The target is the bacterial Iron deficiency-induced protein A.

Target sequence: MSESMFSRRDFLLGGTALAGTLLLDSFGDWRRRAEAAEGEVNLYSGRHYNTDNQIYREFTQKTGIKVNLIEGEADALLARLKSEGSRSPADVFITVDAGRLWQATQANLLRPLTQAQAPKLYQAVPANLRDPQGRWFALSKRARVIMYNRDRVNASQLSTYEDLANPKWRNQILVRSSSNVYNLSLTGEMIAADGAAKTEAWARGLVQNFARQPQGGDTPQILACAAGVGSLAIANTYYLVRLFKSKKAEEREAARKIKVFFPNQKGRGTHVNISGAGIVRTAPNPRAAQLLLEYLLSSQAQAVFARGNGEYPVLRGVSLDPILAGFGQFKESKISASVFGANNAQALQLMDRAGWK

Starting minibinder: MSEFDILVSLLVHYDNLDYEDYLDIREELKKVFKKEYPEINFNLDFLEIKEFVKMVREYYKKKPKGEEFTKEDVLKVFLEFMKRQ

The two are predicted to dock like this:
């Protein structure tokens, strides 16, 4: 057995890179930084993954700061923040999808942070995945991709989201309701890239290509695609990761019939949506709030955050879930999440006119 | 796969559920049971859905191995959940 042991080059390169990364995540560093912070942080979360609770406990272990978690539907949490007003106990708001972050921003609920105020957040999060005024920052990513039945479709037949409107796909496309925020954000990006008129024509073409009327979430679309009800499904990457891990053998078998195609690789890249967070404008514990955001974007938290849910990490250098890695590398669209999030209302109206139910 | 099969997968076969999954469970409950039980209100909020899912998973673990998980099982747990509200 040959050892994959260090070569002379490996020693020189590995040592430098590892030292820089490890310093950012040390336990002692977190305790020292927490000395100036408040003793608790009140977190309103519309995110709800089981792994999130582990991350919050780990934060408390490293910093001594108690996390008071309130979970709820994103719209209900937004209404609660508005109703509570300046006396709100909330420090941090977390939600899924850029549209919800845009809504919080429009309601003036989130605190702007400059690069000077939050250098670690700005360093961790690419510009297209944060608010231009630093009112929110992405925590994790997912791609909304074309999933295809490997027995019915060759990847060479696929190219762009726009091409899905081509009549060659008639009766082949599975997708959930237009009212779902993932479709609103994808369509919002199409508006930013192509303009409203072309996007409406695209949506009409897509509707003509539906294999069935939209129903259920993303997972039923993937399963129907594997069963041959249609040849293509538009869905988020982590739902396929979950099917590969399903306790039900039938679902694992279905997953193996599905391949991922990342659209628009010869142009702007594939649409990526986010979970994100911001500090509430009136946060009573703003230093603890910022430290929590910085922790959520640390290498260690990002690894747990992403791997637990089959999402892509925001922070560079963090390992992917092996199943997700197996879908391959791809070019991400750089259209700003603040822009496609802002387009959600227009996207909804446009899709309704197109007949996308 | 049937609407009930999809509901069962969400309720007991996936280790991690996200926000949209919990909303999808609410909609799948309505689809599966609306025709037979039109007077039952399945319009649960998020926290109610989470507690209901927890109860279903506890019930599922107690079922003898090899027994089918049925619509009657899910409804039984739902009605017990509603008594606690």
């Amino acid at each position: 057995m040959s050892e994959s042991m260090f070569s002379r080059r490996d020693f020189l390169l590995g040592g430098t890179a590892l030292a820089g990364t490890l310093l950012l995540d040390s336990f002692g560093d977190w305790r020292r930084r927490a000395e100036a912070a408040e003793g608790e942080v009140n977190l309103y979360s519309g995110r709800h993954y089981n792994t999130d609770n582990q991350i919050y406990r780990e934060f408390t272990q490293k910093t001594g700061i108690k996390v008071n978690l309130i979970e709820g539907e994103a719209d209900a949490l937004l209404a609660r923040l508005k109703s509570e007003g300046s006396r709100s106990p909330a420090d941090v708001f977390i939600t899924v999808d850029a549209g919800r972050l845009w809504q919080a921003t429009q309601a003036n609920l989130l605190r702007p942070l400059t690069q000077a105020q939050a250098p670690k957040l700005y360093q961790a999060v690419p510009a297209n995945l944060r608010d231009p005024q630093g009112r929110w920052f992405a925590l994790s990513k997912r791609a909304r991709v074309i999933m295809y039945n490997r027995d019915r479709v060759n990847a060479s037949q696929l190219s762009t989201y726009e091409d899905l409107a081509n009549p060659k796909w008639r009766n082949q496309i599975l997708v959930r309701s237009s009212s779902n925020v993932y479709n609103l954000s994808l369509t919002g990006e199409m508006i930013a890239a192509d303009g409203a008129a072309k996007t409406e024509a695209w949506a009409r073409g897509l509707v003509q290509n539906f294999a069935r009327q939209p129903q259920g979430g993303d997972t039923p679309q993937i399963l129907a695609c594997a069963a041959g009800v249609g040849s293509l499904a538009i869905a988020n990457t982590y739902y396929l990761v979950r099917l590969f891990k399903s306790k039900k053998a039938e679902e694992r078998e279905a997953a193996r019939k599905i391949k991922v195609f990342f659209p628009n690789q010869k142009g702007r890249g594939t649409h990526v949506n986010i979970s994100g967070a911001g500090i509430v404008r009136t946060a009573p514990n703003p230093r603890a709030a910022q430290l929590l955001l910085e922790y959520l974007l640390s290498s260690q938290a990002q690894a747990v955050f992403a791997r637990g849910n089959g999402e892509y990490p925001v922070l560079r250098g963090v390992s992917l879930d092996p199943i997700l890695a197996g879908f391959g590398q791809f070019k991400e669209s750089k259209i700003s999440a603040s822009v496609f999030g802002a387009n959600n209302a227009q996207a909804l109206q446009l899709m309704d006119r197109a007949g996308w139910k | 796969m049937s609407e009930f099969d999809i509901l069962v997968s969400l309720l007991v076969h996936y280790d991690n559920l996200d926000y949209e999954d919990y909303l999808d469970i609410r909609e799948e409950l309505k689809k599966v049971f609306k025709k037979e039980y039109p007077e039952i209100n399945f319009n649960l909020d998020f926290l109610e859905i989470k507690e209901f899912v927890k109860m279903v998973r506890e019930y599922y673990k107690k079922k003898p191995k090899g027994e089918e998980f049925t619509k009657e099982d899910v409804l039984k747990v739902f009605l017990e959940f509603m008594k606690r509200q």

All structures and binding effects here are computed estimates that experiments would have to confirm.

Problem: What does D18N do in the loop after the binder's first helix?

Solution: D18N is predicted to strengthen binding. The aspartate rests against target Y49 and hydrogen-bonds to Y238 and Y239; asparagine keeps all but the Y238 bond. Binder H13 and Y14 gain contacts while M1 loses its own, so removing the charge may let the loop settle differently. This becomes the working design.

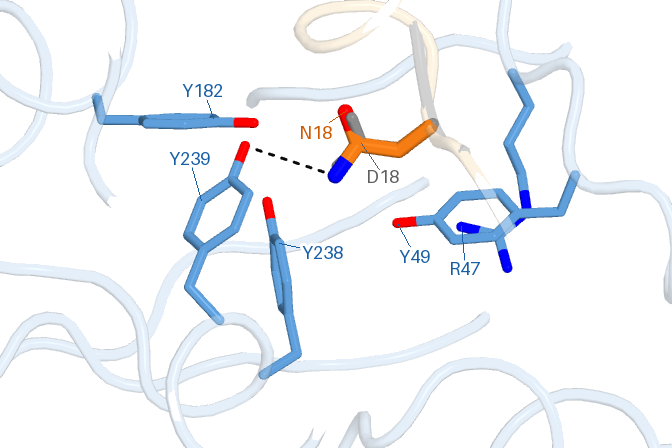
D18N, with the old side chain gray, the new one orange, and target residues including Y49, Y238 and Y239 blue. Each close-up shows one of several predicted models, with close polar atoms joined by dashes; some don't hold up in repeat predictions, and the text doesn't count them.

Problem: What happens with H13D+Y19G+E20Q, spanning the first two helices?

Solution: Together they are predicted to strengthen binding. D13 gains a hydrogen bond to target S246, despite sitting near the negative E251. G19 gives up tyrosine's contacts with target H48, E73, A74 and R100 for a backbone hydrogen bond to R47, perhaps because glycine allows a closer approach. Q20 loses a salt bridge to target R100 but retains N180 and Y182. No single change can take the credit, and all three are kept.

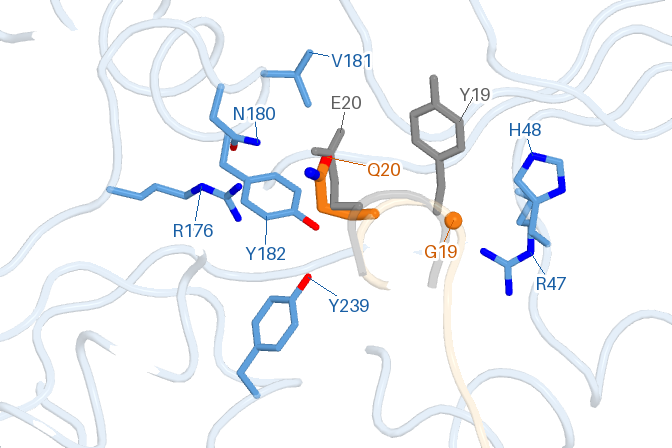
E20Q and Y19G beside target R47, H48, N180 and Y182.

Problem: How does M1F+Q20E compare with the working design?

Solution: Predicted binding is about the same. At the binder's tip, phenylalanine touches target L223, E250 and E251 as methionine does, while glutamate keeps glutamine's contacts with target N180 and Y182. Neither change is adopted.

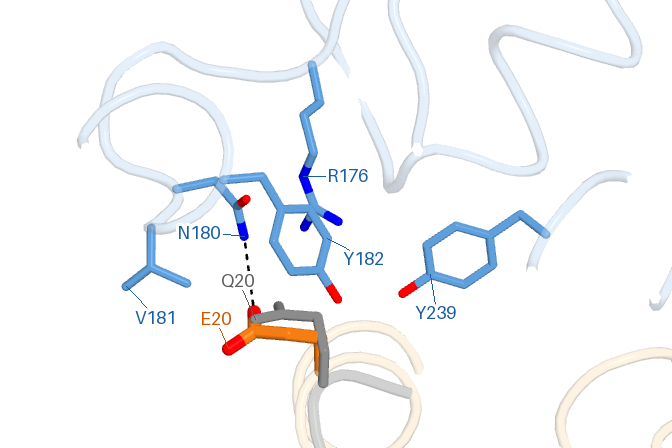
Q20E near target R176, N180 and Y182.

Problem: And M1F by itself?

Solution: M1F is predicted to leave binding essentially unchanged. Both hydrophobic side chains lie against target L223, E250 and E251, and the ring seems to add nothing. Methionine stays.

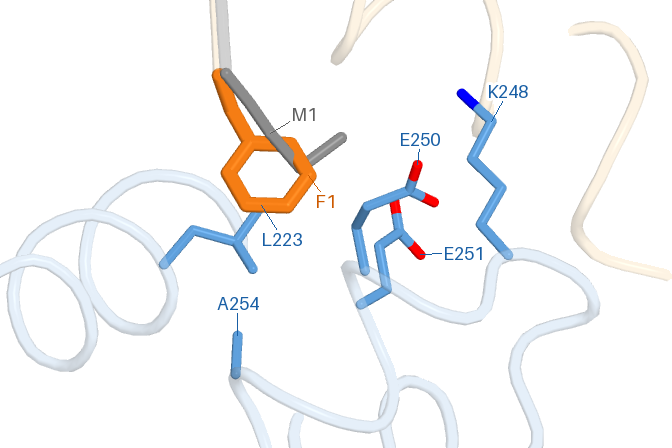
M1F alongside target L223, E250 and E251.

Problem: What comes of D24N in the second helix?

Solution: This step is predicted to weaken binding sharply. D24 forms a salt bridge with target R176, and the asparagine variant cannot be placed reliably on the target. Since the side chains are similar in size, the lost charge is the likely cause. D24 is retained.

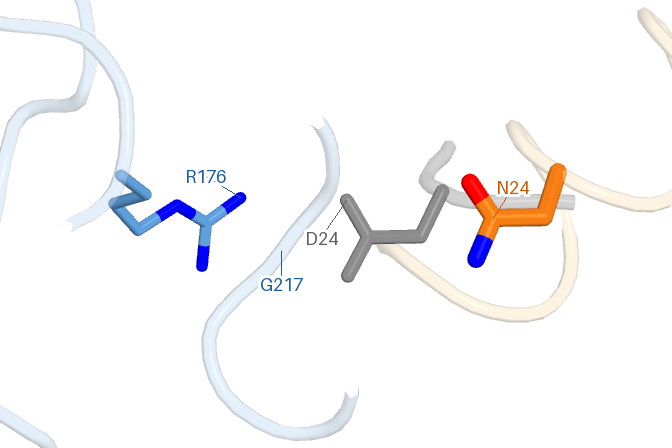
D24N with target R176 and G217.

Problem: How does D13W fare at the end of the first helix?

Solution: D13W is predicted to weaken binding. Tryptophan leans on target K247 and K248 and removes the like-charge pairing with E251, but gives up the hydrogen bond to S246. A small polar group may suit this spot better than a bulky ring, and D13 stays.

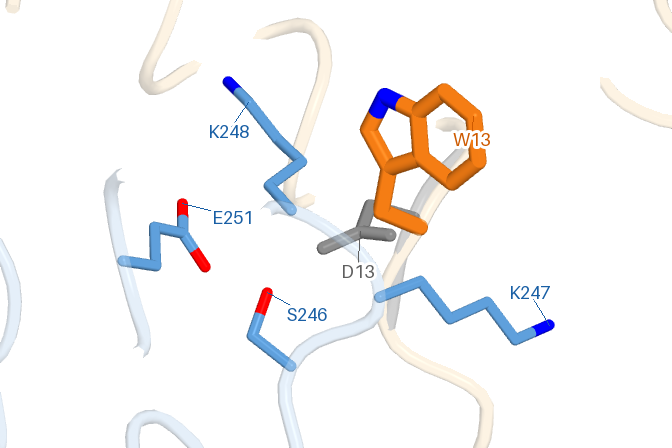
D13W among target S246, K247, K248 and E251.

Problem: What is the effect of Y22N in the second helix?

Solution: It is predicted to weaken binding greatly and is dropped. Y22 only brushes target H48 and N50, yet its replacement leaves no trustworthy model of the complex. Those light contacts do not explain the loss; the ring may support the binder's own fold.

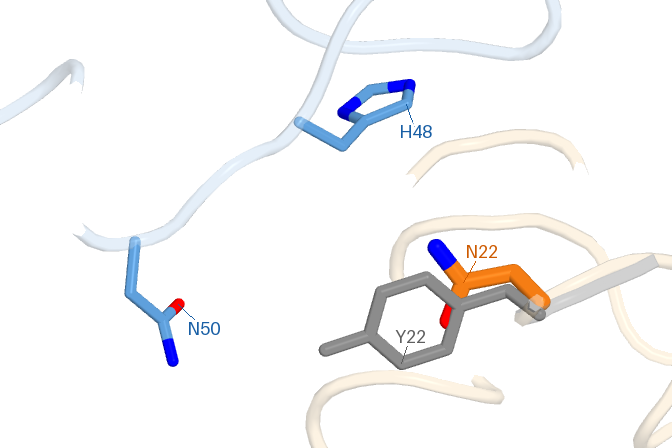
Y22N next to target H48 and N50.

Problem: What if M1R puts a positive side chain at the binder's tip?

Solution: M1R is predicted to weaken binding. Methionine lies against target L223, E250 and E251, whereas arginine merely grazes E250 and forms no salt bridge. Given that phenylalanine is tolerated, hydrophobic packing appears more useful here than charge. The working design keeps M1.

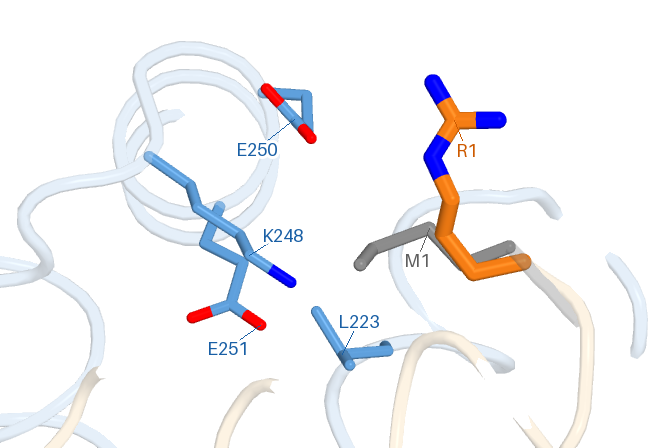
M1R near target L223, K248, E250 and E251.

Problem: Where does Y14D, in the binder's loop, lead?

Solution: The change is predicted to weaken binding severely. Tyrosine sits against target R242 and E251 and hydrogen-bonds to the latter; with aspartate, the binder's placement becomes uncertain. Losing the ring and bringing an acid toward E251 could both contribute. Y14 remains.

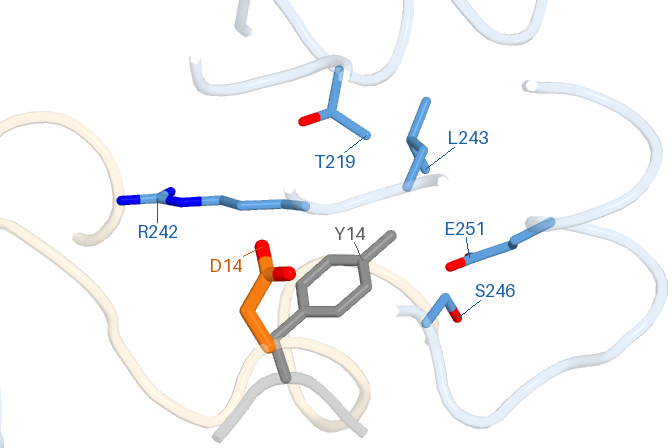
Y14D with target R242, L243 and E251.

Problem: What does S9Y+L17F+F46N do across the first helix, loop and third helix?

Solution: The combination is predicted to weaken binding substantially. In the working design, S9 hydrogen-bonds to target K248 and E251, L17 skims the surface around target Y49, and F46 covers target H48 and G72. The variant has no dependable bound arrangement and is discarded. Crowding at position 9 or lost packing at 46 is plausible, but this step cannot separate the changes.

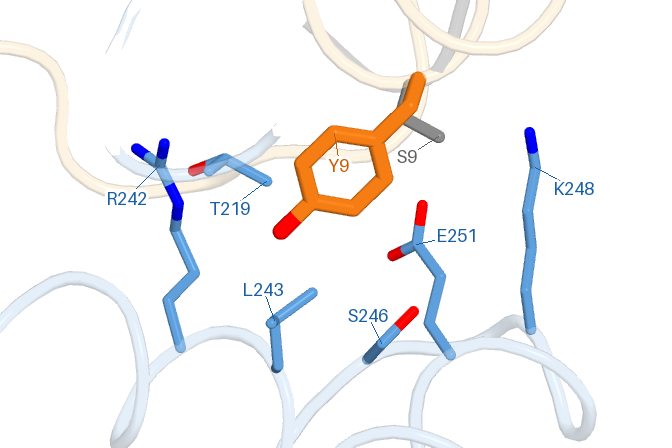
S9Y, overlaid on the earlier design's pose, near target K248 and E251.

Problem: How about M1F+L23K, at the tip and in the second helix?

Solution: Little difference in binding is predicted. F1 again preserves methionine's contacts. K23 loses leucine's packing against target E73 and sits near the positive R100, while binder N16 picks up target Y49 and T51. These effects may offset one another, and the working design stands.

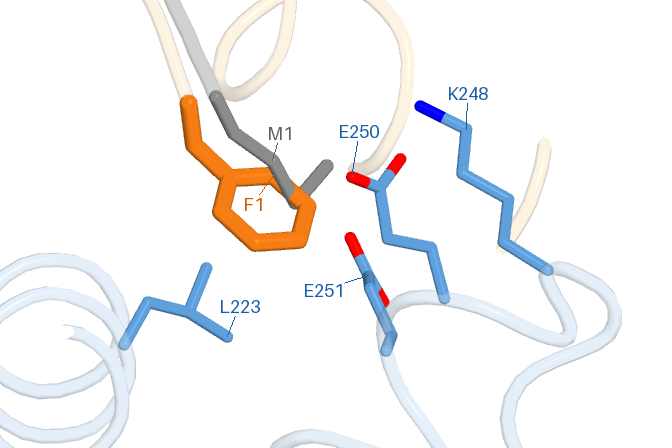
M1F beside target L223, K248, E250 and E251.

Problem: What follows from E3S+N16Q+F46L?

Solution: This set is predicted to weaken binding markedly. In the loop, N16 hydrogen-bonds with target N50, Y238, G308 and N309; the longer glutamine has only a backbone hydrogen bond to R242. L46 still touches target H48 but exchanges G72 for E73. S3 loses a faint contact with target Q215, and binder M1 loses target E250 and E251. The disrupted loop network is a reasonable suspect, though it is not tested alone. Nothing is carried forward.

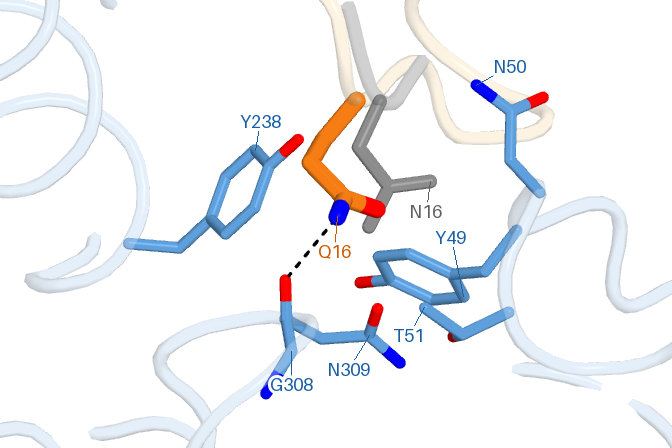
N16Q amid target N50, Y238, G308 and N309.

Problem: How does the binder's loop respond to N16E+L17S?

Solution: The pair is predicted to weaken binding by a wide margin, and no convincing complex emerges. A longer, charged side chain may not reproduce N16's hydrogen bonds, especially as glutamate cannot donate one to the target's backbone. Serine could also lose L17's light contacts around target Y49, so the blame is unresolved. Both changes are set aside.

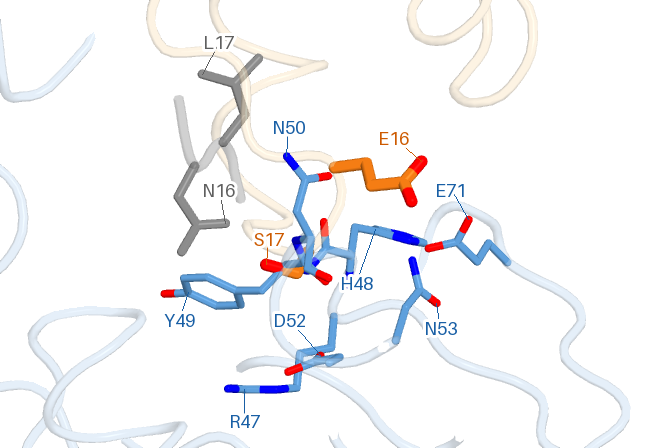
N16E+L17S, superimposed on the earlier design's pose, beside target H48, Y49 and N50.

Problem: What does E36N+M82K do in the second and fourth helices?

Solution: This step is predicted to strengthen binding. Neither position touches the target consistently, before or after, although binder L47 gains packing against target E71. The contacts offer no direct explanation, and the effect may come through the binder's fold or its less negative charge. Both changes join the working design.

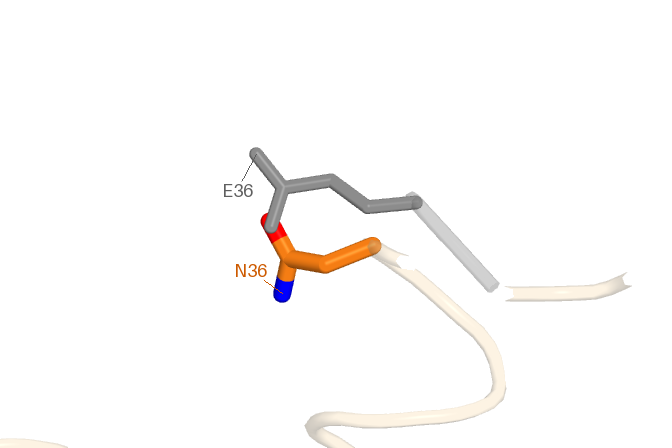
E36N, with no target residue close enough to be drawn.

Problem: What does Q20E do alone in this working design?

Solution: Predicted binding holds roughly steady. Glutamate trades packing against target R176 for a salt bridge with R100, keeping the N180 and Y182 contacts. Binder N16 meanwhile swaps a hydrogen bond to target Y238 for one to T51. The added salt bridge brings no evident net benefit, so Q20 stays.

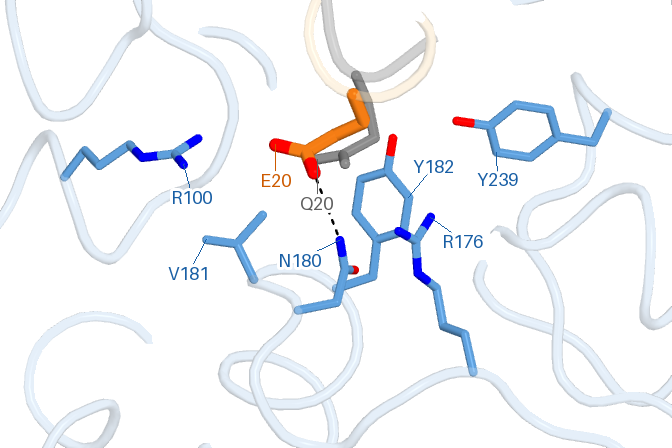
Q20E with target R100, R176, N180 and Y182.

The best design overall carries H13D+D18N+Y19G+E20Q+E36N+M82K, which together are predicted to strengthen binding greatly over the start, with a confidently modelled interface.

Final sequence: MSEFDILVSLLVDYDNLNGQDYLDIREELKKVFKKNYPEINFNLDFLEIKEFVKMVREYYKKKPKGEEFTKEDVLKVFLEFKKRQ

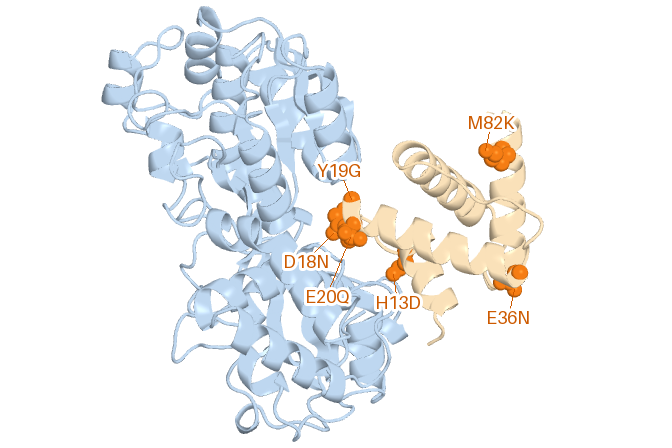
The final complex, with the target pale blue, the binder pale orange, and side chains that differ from the start as orange spheres.

For this target, the predictions favor a closely fitted binder loop followed by a helix with well-placed acids. The loop presents an aromatic Y14 to target R242 and E251, an acidic D15 to K247, a short amide at 16 to N50, G308 and N309, and a neutral N18 to Y49. Binder D21 and D24 then pair with target R242 and R176. On one flank, binder R26 and K50 meet target E73 and E71, with F46 resting on target H48. On the other, hydrophobic side chains at binder positions 1 and 6 cover target L223, while small polar ones at 9 and 13 supply hydrogen bonds. Several of these roles rest on modelled contacts alone.

Single changes give the strongest support for keeping binder Y14, Y22 and D24, while position 20 accepts either glutamine or glutamate. The predictions argue against arginine at 1 and tryptophan at 13 and, less certainly because those changes come in groups, against lengthening N16 or replacing S9, L17 or F46.